Biochemist: Which surface does this minibinder cover on its target, a macro domain-containing protein from Mukerjeevirus?

The target is MIVDYVNGDLVTMLHNAQYSKTSPMVMVHGCNCQKTMGAGIARQLANFCPAIENADNRMPTPILGTYSVYNCPQFTVINMYTQAKTSRNTRQVNYAAVGKGFMTVNDIWQGHIIYIPRIGAGLGLGNWEWIEAIINDATPDVDIVVVDFAKGIDPRL

The starting binder is MTNDEKVEKISEILARLSLQIKDEELAAQIKGANMLILSLFLTYSEEGFRFSNLFSLMIKKAEDNPEAVESLKELRSVVFSD

Predicted complex (target, then binder):
Amino acid sequence: MIVDYVNGDLVTMLHNAQYSKTSPMVMVHGCNCQKTMGAGIARQLANFCPAIENADNRMPTPILGTYSVYNCPQFTVINMYTQAKTSRNTRQVNYAAVGKGFMTVNDIWQGHIIYIPRIGAGLGLGNWEWIEAIINDATPDVDIVVVDFAKGIDPRL
Amino acid sequence: MTNDEKVEKISEILARLSLQIKDEELAAQIKGANMLILSLFLTYSEEGFRFSNLFSLMIKKAEDNPEAVESLKELRSVVFSD
């Protein structure tokens, strides 16, 4: 379940994880099934580490509620398919896809701290209050930390 | 109760809720959450998906509507029944 809200920069946190000797950092972010990392945290991740975008690009047919993974010794980035397409004017986040995706995260990543942005609330136009309830119902066995953007801040330091 | 019987009962309660909630914004939020519950129940009811946070949020959102609160409690009872 969500156990904390912190101010920070997920890309800075991933950058710093490259120099850590501790447990690897794990994060989840929302993606669309059209495989575009054009804006928001997704664009920042692709700019930081193009291999994250390549993991998304290698998905032949993304399905809502599934994900692609970039994994290296220092960090794991989970590209969760939470919306079928993009739109600026309507809610695009699929709440059932969030629930399905996070149930799988709960089963696979037990014992990890999972870092997330407010998935589906920004460019997905979802209501975070409902998304939070879904994530908490899906993830009884993992600890999730929500990272609210604060440029260049690593809250783990 | 079988899962097919539960789905029929859930659908009946959801239809009743749509008539009980008059605030358009709240009605849209509760309808979205109920469609989510139905979708998750159909997909994951035997896999042990928990609905407790969703039901607590819905009941809190509808707290000024006693008729809707009772329908949501009935819905919760059907979803958690063995």
């Amino acid at each position: 379940m969500i156990v904390d809200y912190v101010n920070g920069d997920l890309v800075t946190m991933l950058h710093n994880a490259q120099y850590s000797k501790t447990s690897p950092m794990v994060m989840v972010h929302g993606c669309n099934c059209q495989k575009t990392m054009g804006a928001g945290i997704a664009r920042q991740l692709a700019n930081f580490c193009p291999a994250i975008e390549n993991a998304d690009n290698r998905m032949p047919t993304p399905i809502l509620g599934t994900y692609s993974v970039y994994n290296c010794p220092q960090f794991t980035v989970i590209n969760m398919y939470t919306q079928a397409k993009t739109s600026r004017n309507t809610r695009q986040v699929n709440y059932a896809a969030v629930g399905k995706g996070f149930m799988t995260v709960n089963d696979i990543w037990q014992g990890h701290i999972i870092y997330i942005p407010r998935i589906g609330a920004g460019l997905g136009l979802g209501n975070w209050e409902w998304i939070e309830a879904i994530i908490n119902d899906a993830t009884p066995d993992v600890d999730i930390v929500v990272v609210d953007f604060a440029k260049g801040i690593d809250p783990r330091l | 109760m079988t899962n097919d019987e539960k789905v029929e009962k859930i659908s009946e309660i959801l239809a009743r809720l749509s008539l009980q909630i008059k605030d358009e914004e709240l009605a849209a939020q509760i309808k979205g959450a109920n469609m989510l519950i139905l979708s998750l129940f159909l997909t994951y009811s035997e896999e042990g998906f928990r609905f407790s946070n969703l039901f607590s949020l819905m009941i809190k959102k509808a707290e000024d509507n006693p008729e809707a609160v009772e329908s949501l409690k009935e819905l919760r009872s059907v979803v958690f029944s063995d």

Structural biologist: Mainly a helical patch, including target Y95, M103, W130 and D137. Every structure and binding outcome here is computed, not measured. Each trial makes one swap in the reference, the best binder so far.

Biochemist: Binder L57, in helix 3, rests against target E129 and W130. Does L57A leave binding intact?

Structural biologist: No, predicted binding suffers badly, and no reliable pose emerges. Alanine is probably too short to cover the tryptophan ring.

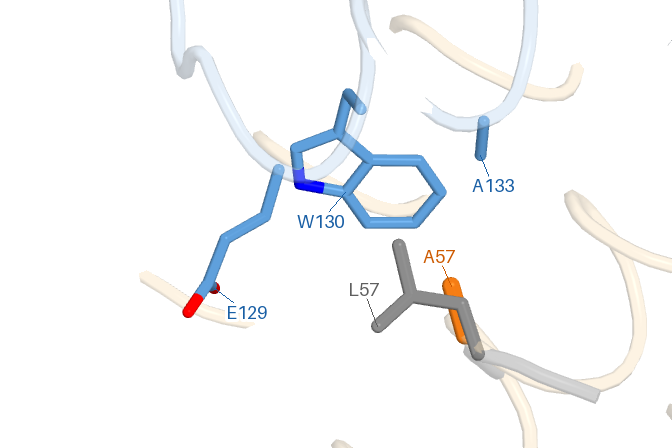
L57A near target E129, W130 and A133, with the old side chain gray, the new orange and target residues blue. Here and below, any dashes link polar atoms that lie close in one sampled model; the text counts only contacts that most of the models share.

Biochemist: Binder N53 touches target A133 and hydrogen-bonds to D137 through backbone and side chain. Briefly: N53I and binding?

Structural biologist: A large predicted loss, leaving the pose uncertain. Isoleucine's side chain cannot hydrogen-bond and presumably suits the carboxylate poorly.

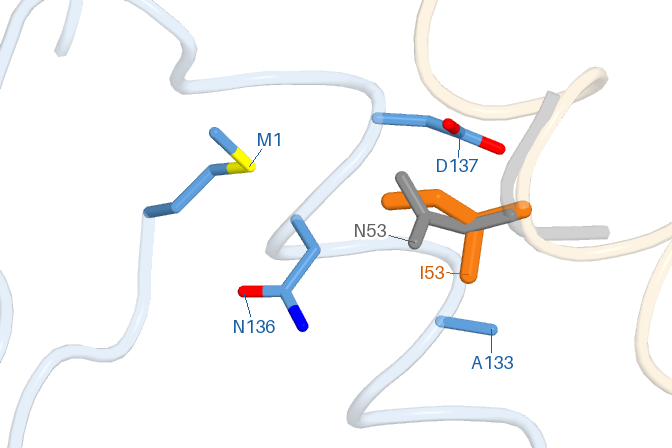
N53I laid onto the earlier pose, near target M1, A133, N136 and D137.

Biochemist: F49, in a binder loop, lies against target M103, D137 and A138. Does F49L reduce binding?

Structural biologist: Yes, in the prediction. Leucine keeps only M103, apparently lacking the ring's reach.

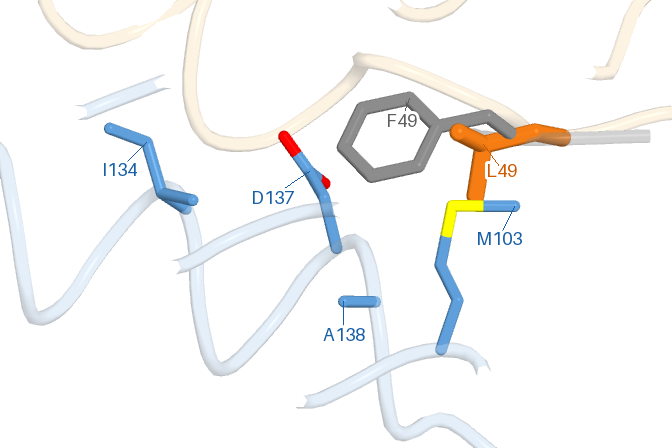
F49L near target M103, I134, D137 and A138.

Biochemist: Nearby binder F51 just grazes target D137. Would F51K compromise the hold?

Structural biologist: Yes, the predicted hold weakens. Lysine also only grazes D137, forming no salt bridge. Perhaps the ring supports the loop.

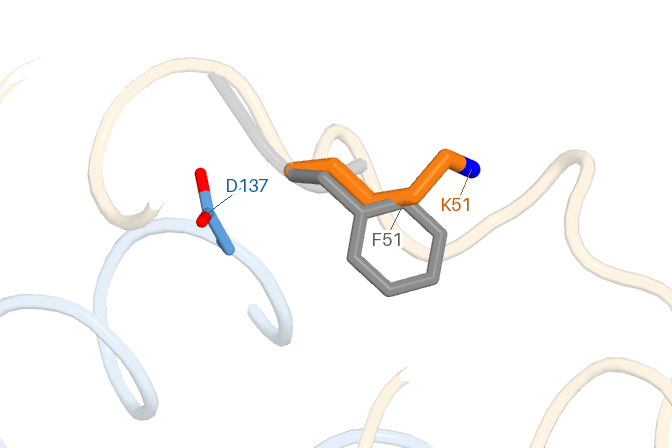
F51K beside target D137.

Biochemist: Binder M58, in helix 3, meets target W130. Is M58W favourable?

Structural biologist: No, it is modelled as unfavourable. The new ring still meets W130, but binder A33 loses W130 and L36 loses target I134, suggesting that the bulk displaces helix 2.

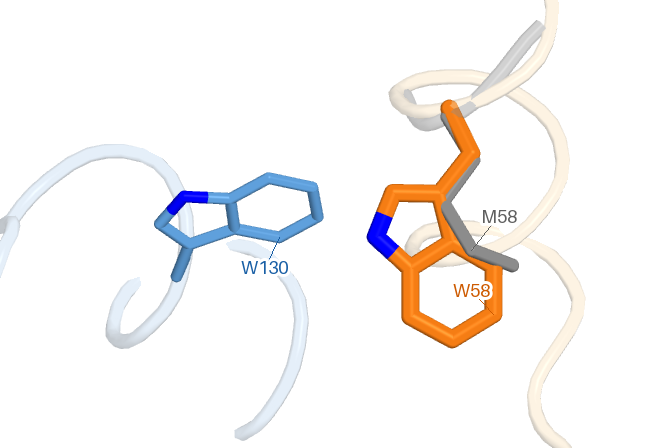
M58W beside target W130.

Biochemist: Binder loop residue Y44 leans on target K100 and M103. With Y44K, would binding get stronger?

Structural biologist: Yes, much stronger by prediction, and this becomes the reference. The lysine makes no lasting target contact, and the pose shifts. Binder L26 reaches W130 and Q29 hydrogen-bonds to target Y95, while F49 loses its contacts. Removing tyrosine may let helix 2 settle better.

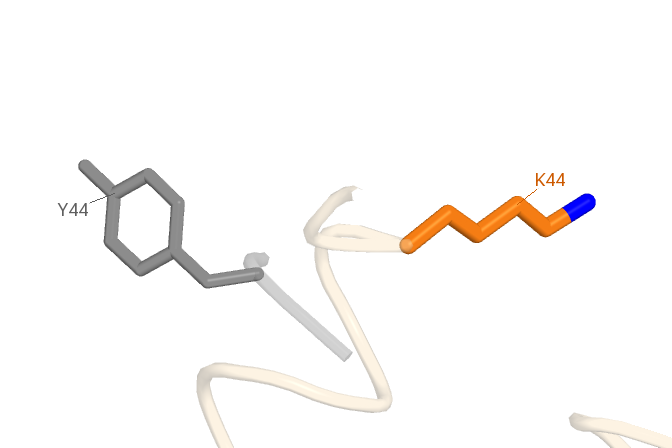
Y44K, with the old binder laid onto the new pose and no target residue close enough to draw.

Biochemist: Binder L26, in helix 2, now touches target W130. Does L26F leave binding intact?

Structural biologist: Yes, essentially untouched in the model, so the reference stays. Phenylalanine also touches W130. Binder Q29 gains target N127 while R50 loses target P140, possibly an even trade.

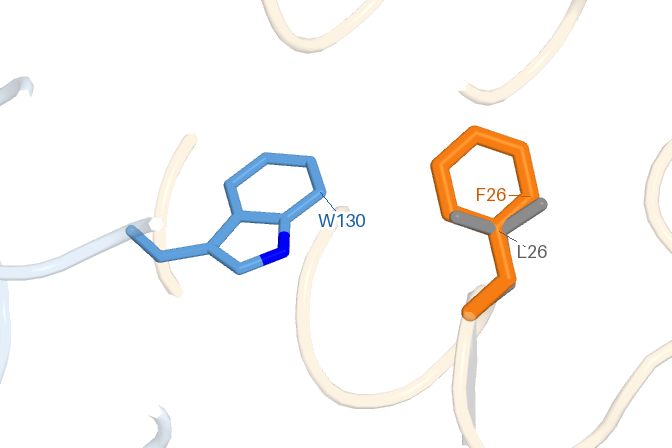
L26F beside target W130.

Biochemist: Binder S52, in helix 3, now only brushes target D137. What does S52I do?

Structural biologist: It impairs predicted binding. Isoleucine brushes D137 too, and binder E47 gains target M103, which doesn't explain the loss. A branched side chain may fit poorly near the helix's start.

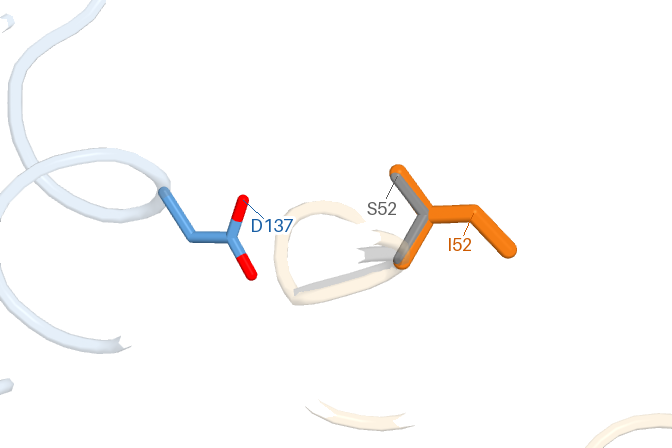
S52I beside target D137.

Biochemist: Binder Q29 hydrogen-bonds to target Y95 and lies against both Y95 and W130. Does Q29N reduce binding?

Structural biologist: No, predicted binding increases, and the swap joins the reference. Asparagine keeps the same contacts, so they don't explain the gain. The shorter amide may make its bond with less flexibility to lose.

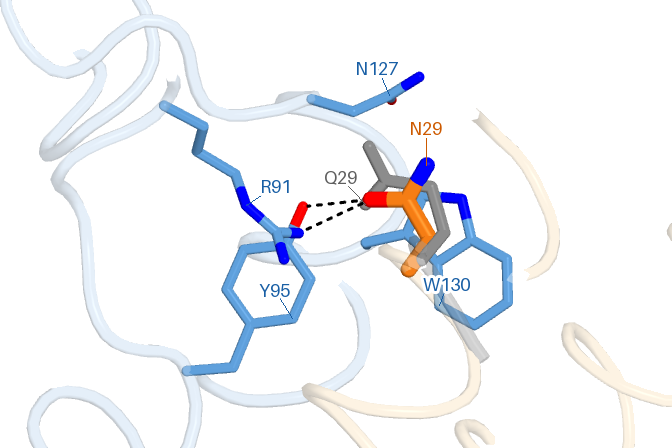
Q29N among target R91, Y95, N127 and W130.

Biochemist: Binder N53 still touches and hydrogen-bonds to target D137. Would N53S compromise the hold?

Structural biologist: Unlikely; the predicted hold is about the same, and the reference keeps asparagine. Serine packs less but preserves both kinds of hydrogen bond, so a small polar group seems sufficient.

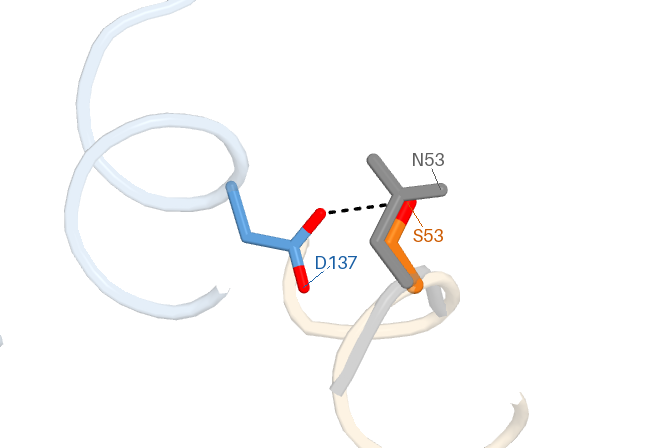
N53S beside target D137.

Biochemist: Binder L26 still sits against target W130. Is L26N favourable?

Structural biologist: Yes, the prediction improves, giving a new reference. Asparagine has no persistent target contact, but binder L36 gains target Y95, and F49 gains M103 and I134. Binder E47 also leaves the like-charged target D107, though R50 and F51 each lose a contact. The benefit looks indirect, and grease at position 26 seems dispensable.

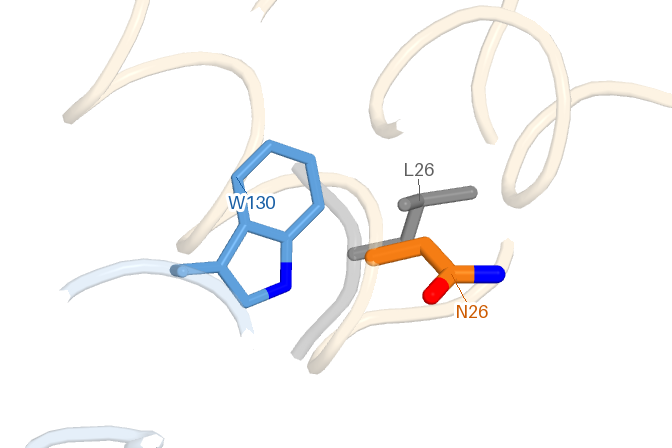
L26N near target W130.

Biochemist: Binder loop residue G48 skims target M103, D137 and A138. With G48L, would binding strengthen?

Structural biologist: No, it is expected to weaken. Leucine finds no stable partner, the contacts just gained by L36 and F49 vanish, and E47 again approaches D107. The loop may need glycine's backbone freedom.

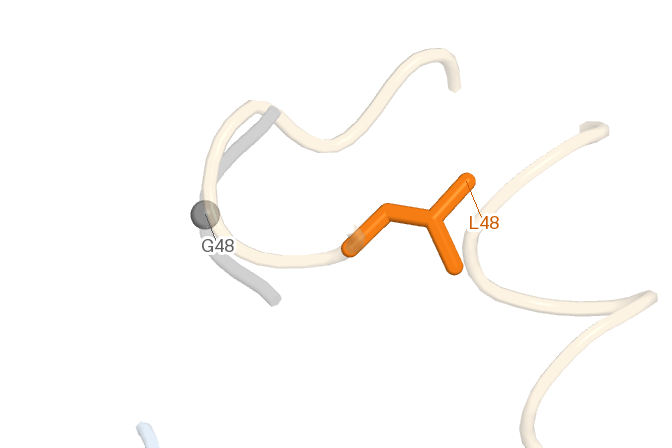
G48L, with the old binder laid onto the new pose and no target residue close enough to draw.

Biochemist: Binder I30, in helix 2, presses on target W130. Does I30V leave binding intact?

Structural biologist: No, computed binding drops. Valine, one carbon smaller, scarcely reaches W130, which probably loosens the fit. L36 and F49 again lose their recent gains, although F51 picks up M103 and I134.

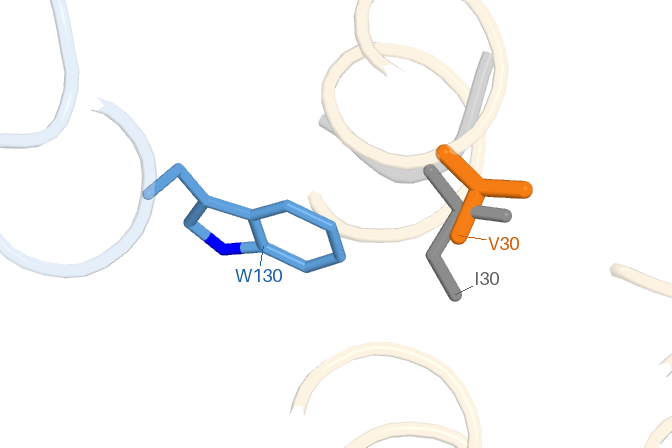
I30V beside target W130.

Biochemist: Binder L42, also in helix 2, has no regular target contact. Briefly: L42K and binding?

Structural biologist: No real predicted effect, so the reference stands. Lysine makes no regular contact either, so its charge probably matters little to the interface.

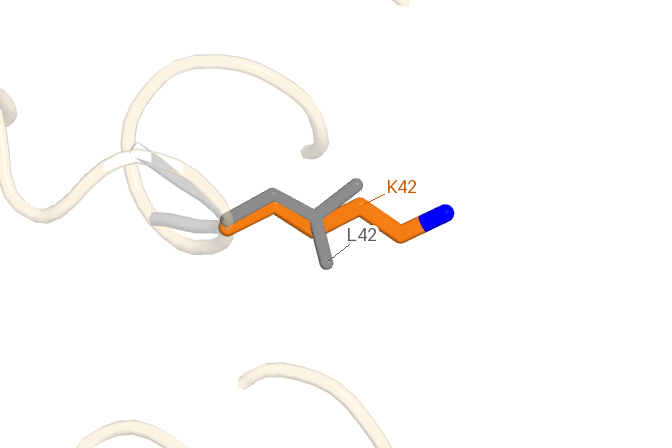
L42K, with no target residue close enough to draw.

Biochemist: Binder F51 now hydrogen-bonds to target D137 through its backbone. Does F51Y reduce binding?

Structural biologist: No, modelled binding holds, and the reference is unchanged. The backbone bond survives, and binder L54 gains target I134. Given the earlier lysine result, an aromatic ring may be what matters.

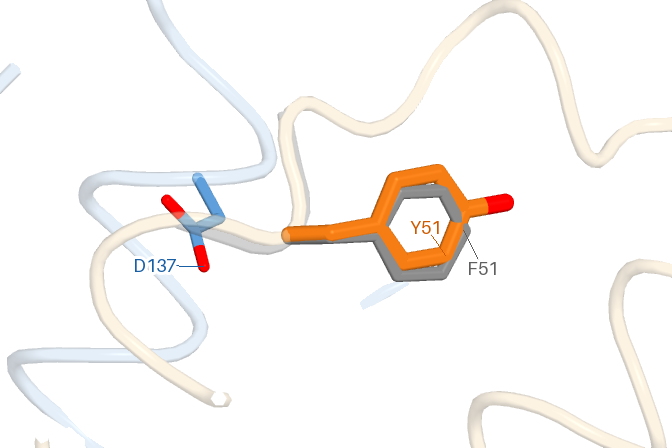
F51Y beside target D137.

Biochemist: Binder N53 touches target A133 and keeps its hydrogen bonds to D137. Would N53R compromise the hold?

Structural biologist: Yes, a weaker hold is predicted. Arginine forms a salt bridge with D137 and reaches target M1, but leaves A133. L36 loses Y95, and F49 loses M103 and I134 as F51 moves in. Arginine may be too long, disturbing more packing than its charge repays.

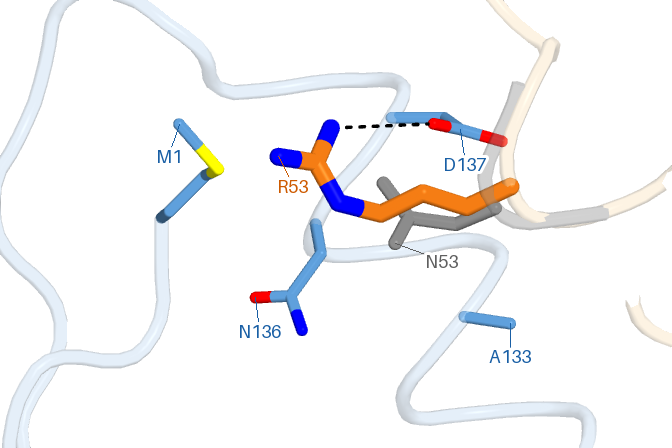
N53R near target M1, A133, N136 and D137.

Biochemist: Which design comes out best overall?

Structural biologist: The one carrying Y44K+Q29N+L26N. It has a confidently modelled interface and is predicted to bind far better than the start.

Its sequence is MTNDEKVEKISEILARLSLQIKDEENAANIKGANMLILSLFLTKSEEGFRFSNLFSLMIKKAEDNPEAVESLKELRSVVFSD

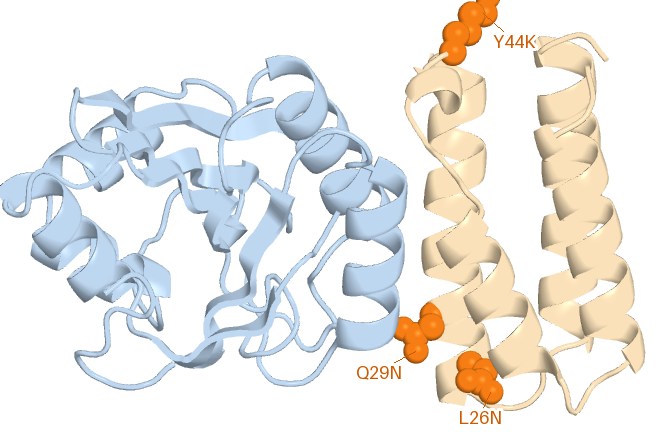
The final complex, target pale blue and binder pale orange, with side chains that differ from the start as orange spheres.

Biochemist: So what does this target want from a binder?

Structural biologist: The predictions favour snug hydrophobic cover for target W130, supplied by binder I30, A33, L54, L57 and M58. Shrinking 30 or 57 hurts, as does tryptophan at 58. Target D137 takes backbone hydrogen bonds from around the start of helix 3, plus one from a small polar side chain at binder 53: asparagine or serine, not isoleucine or arginine.

A short amide at binder 29 suits target Y95. Binder L36, L40 and F49 cover the stretch from Y95 to M103, and K61 pairs with target E129, though of these only F49 is tested. The models also favour aromatic rings at binder 49 and 51, glycine at 48 and serine over isoleucine at 52. At 26 and 44, avoid bulky side chains kept merely for their contacts: asparagine and lysine are predicted to do better with no lasting hold on the target.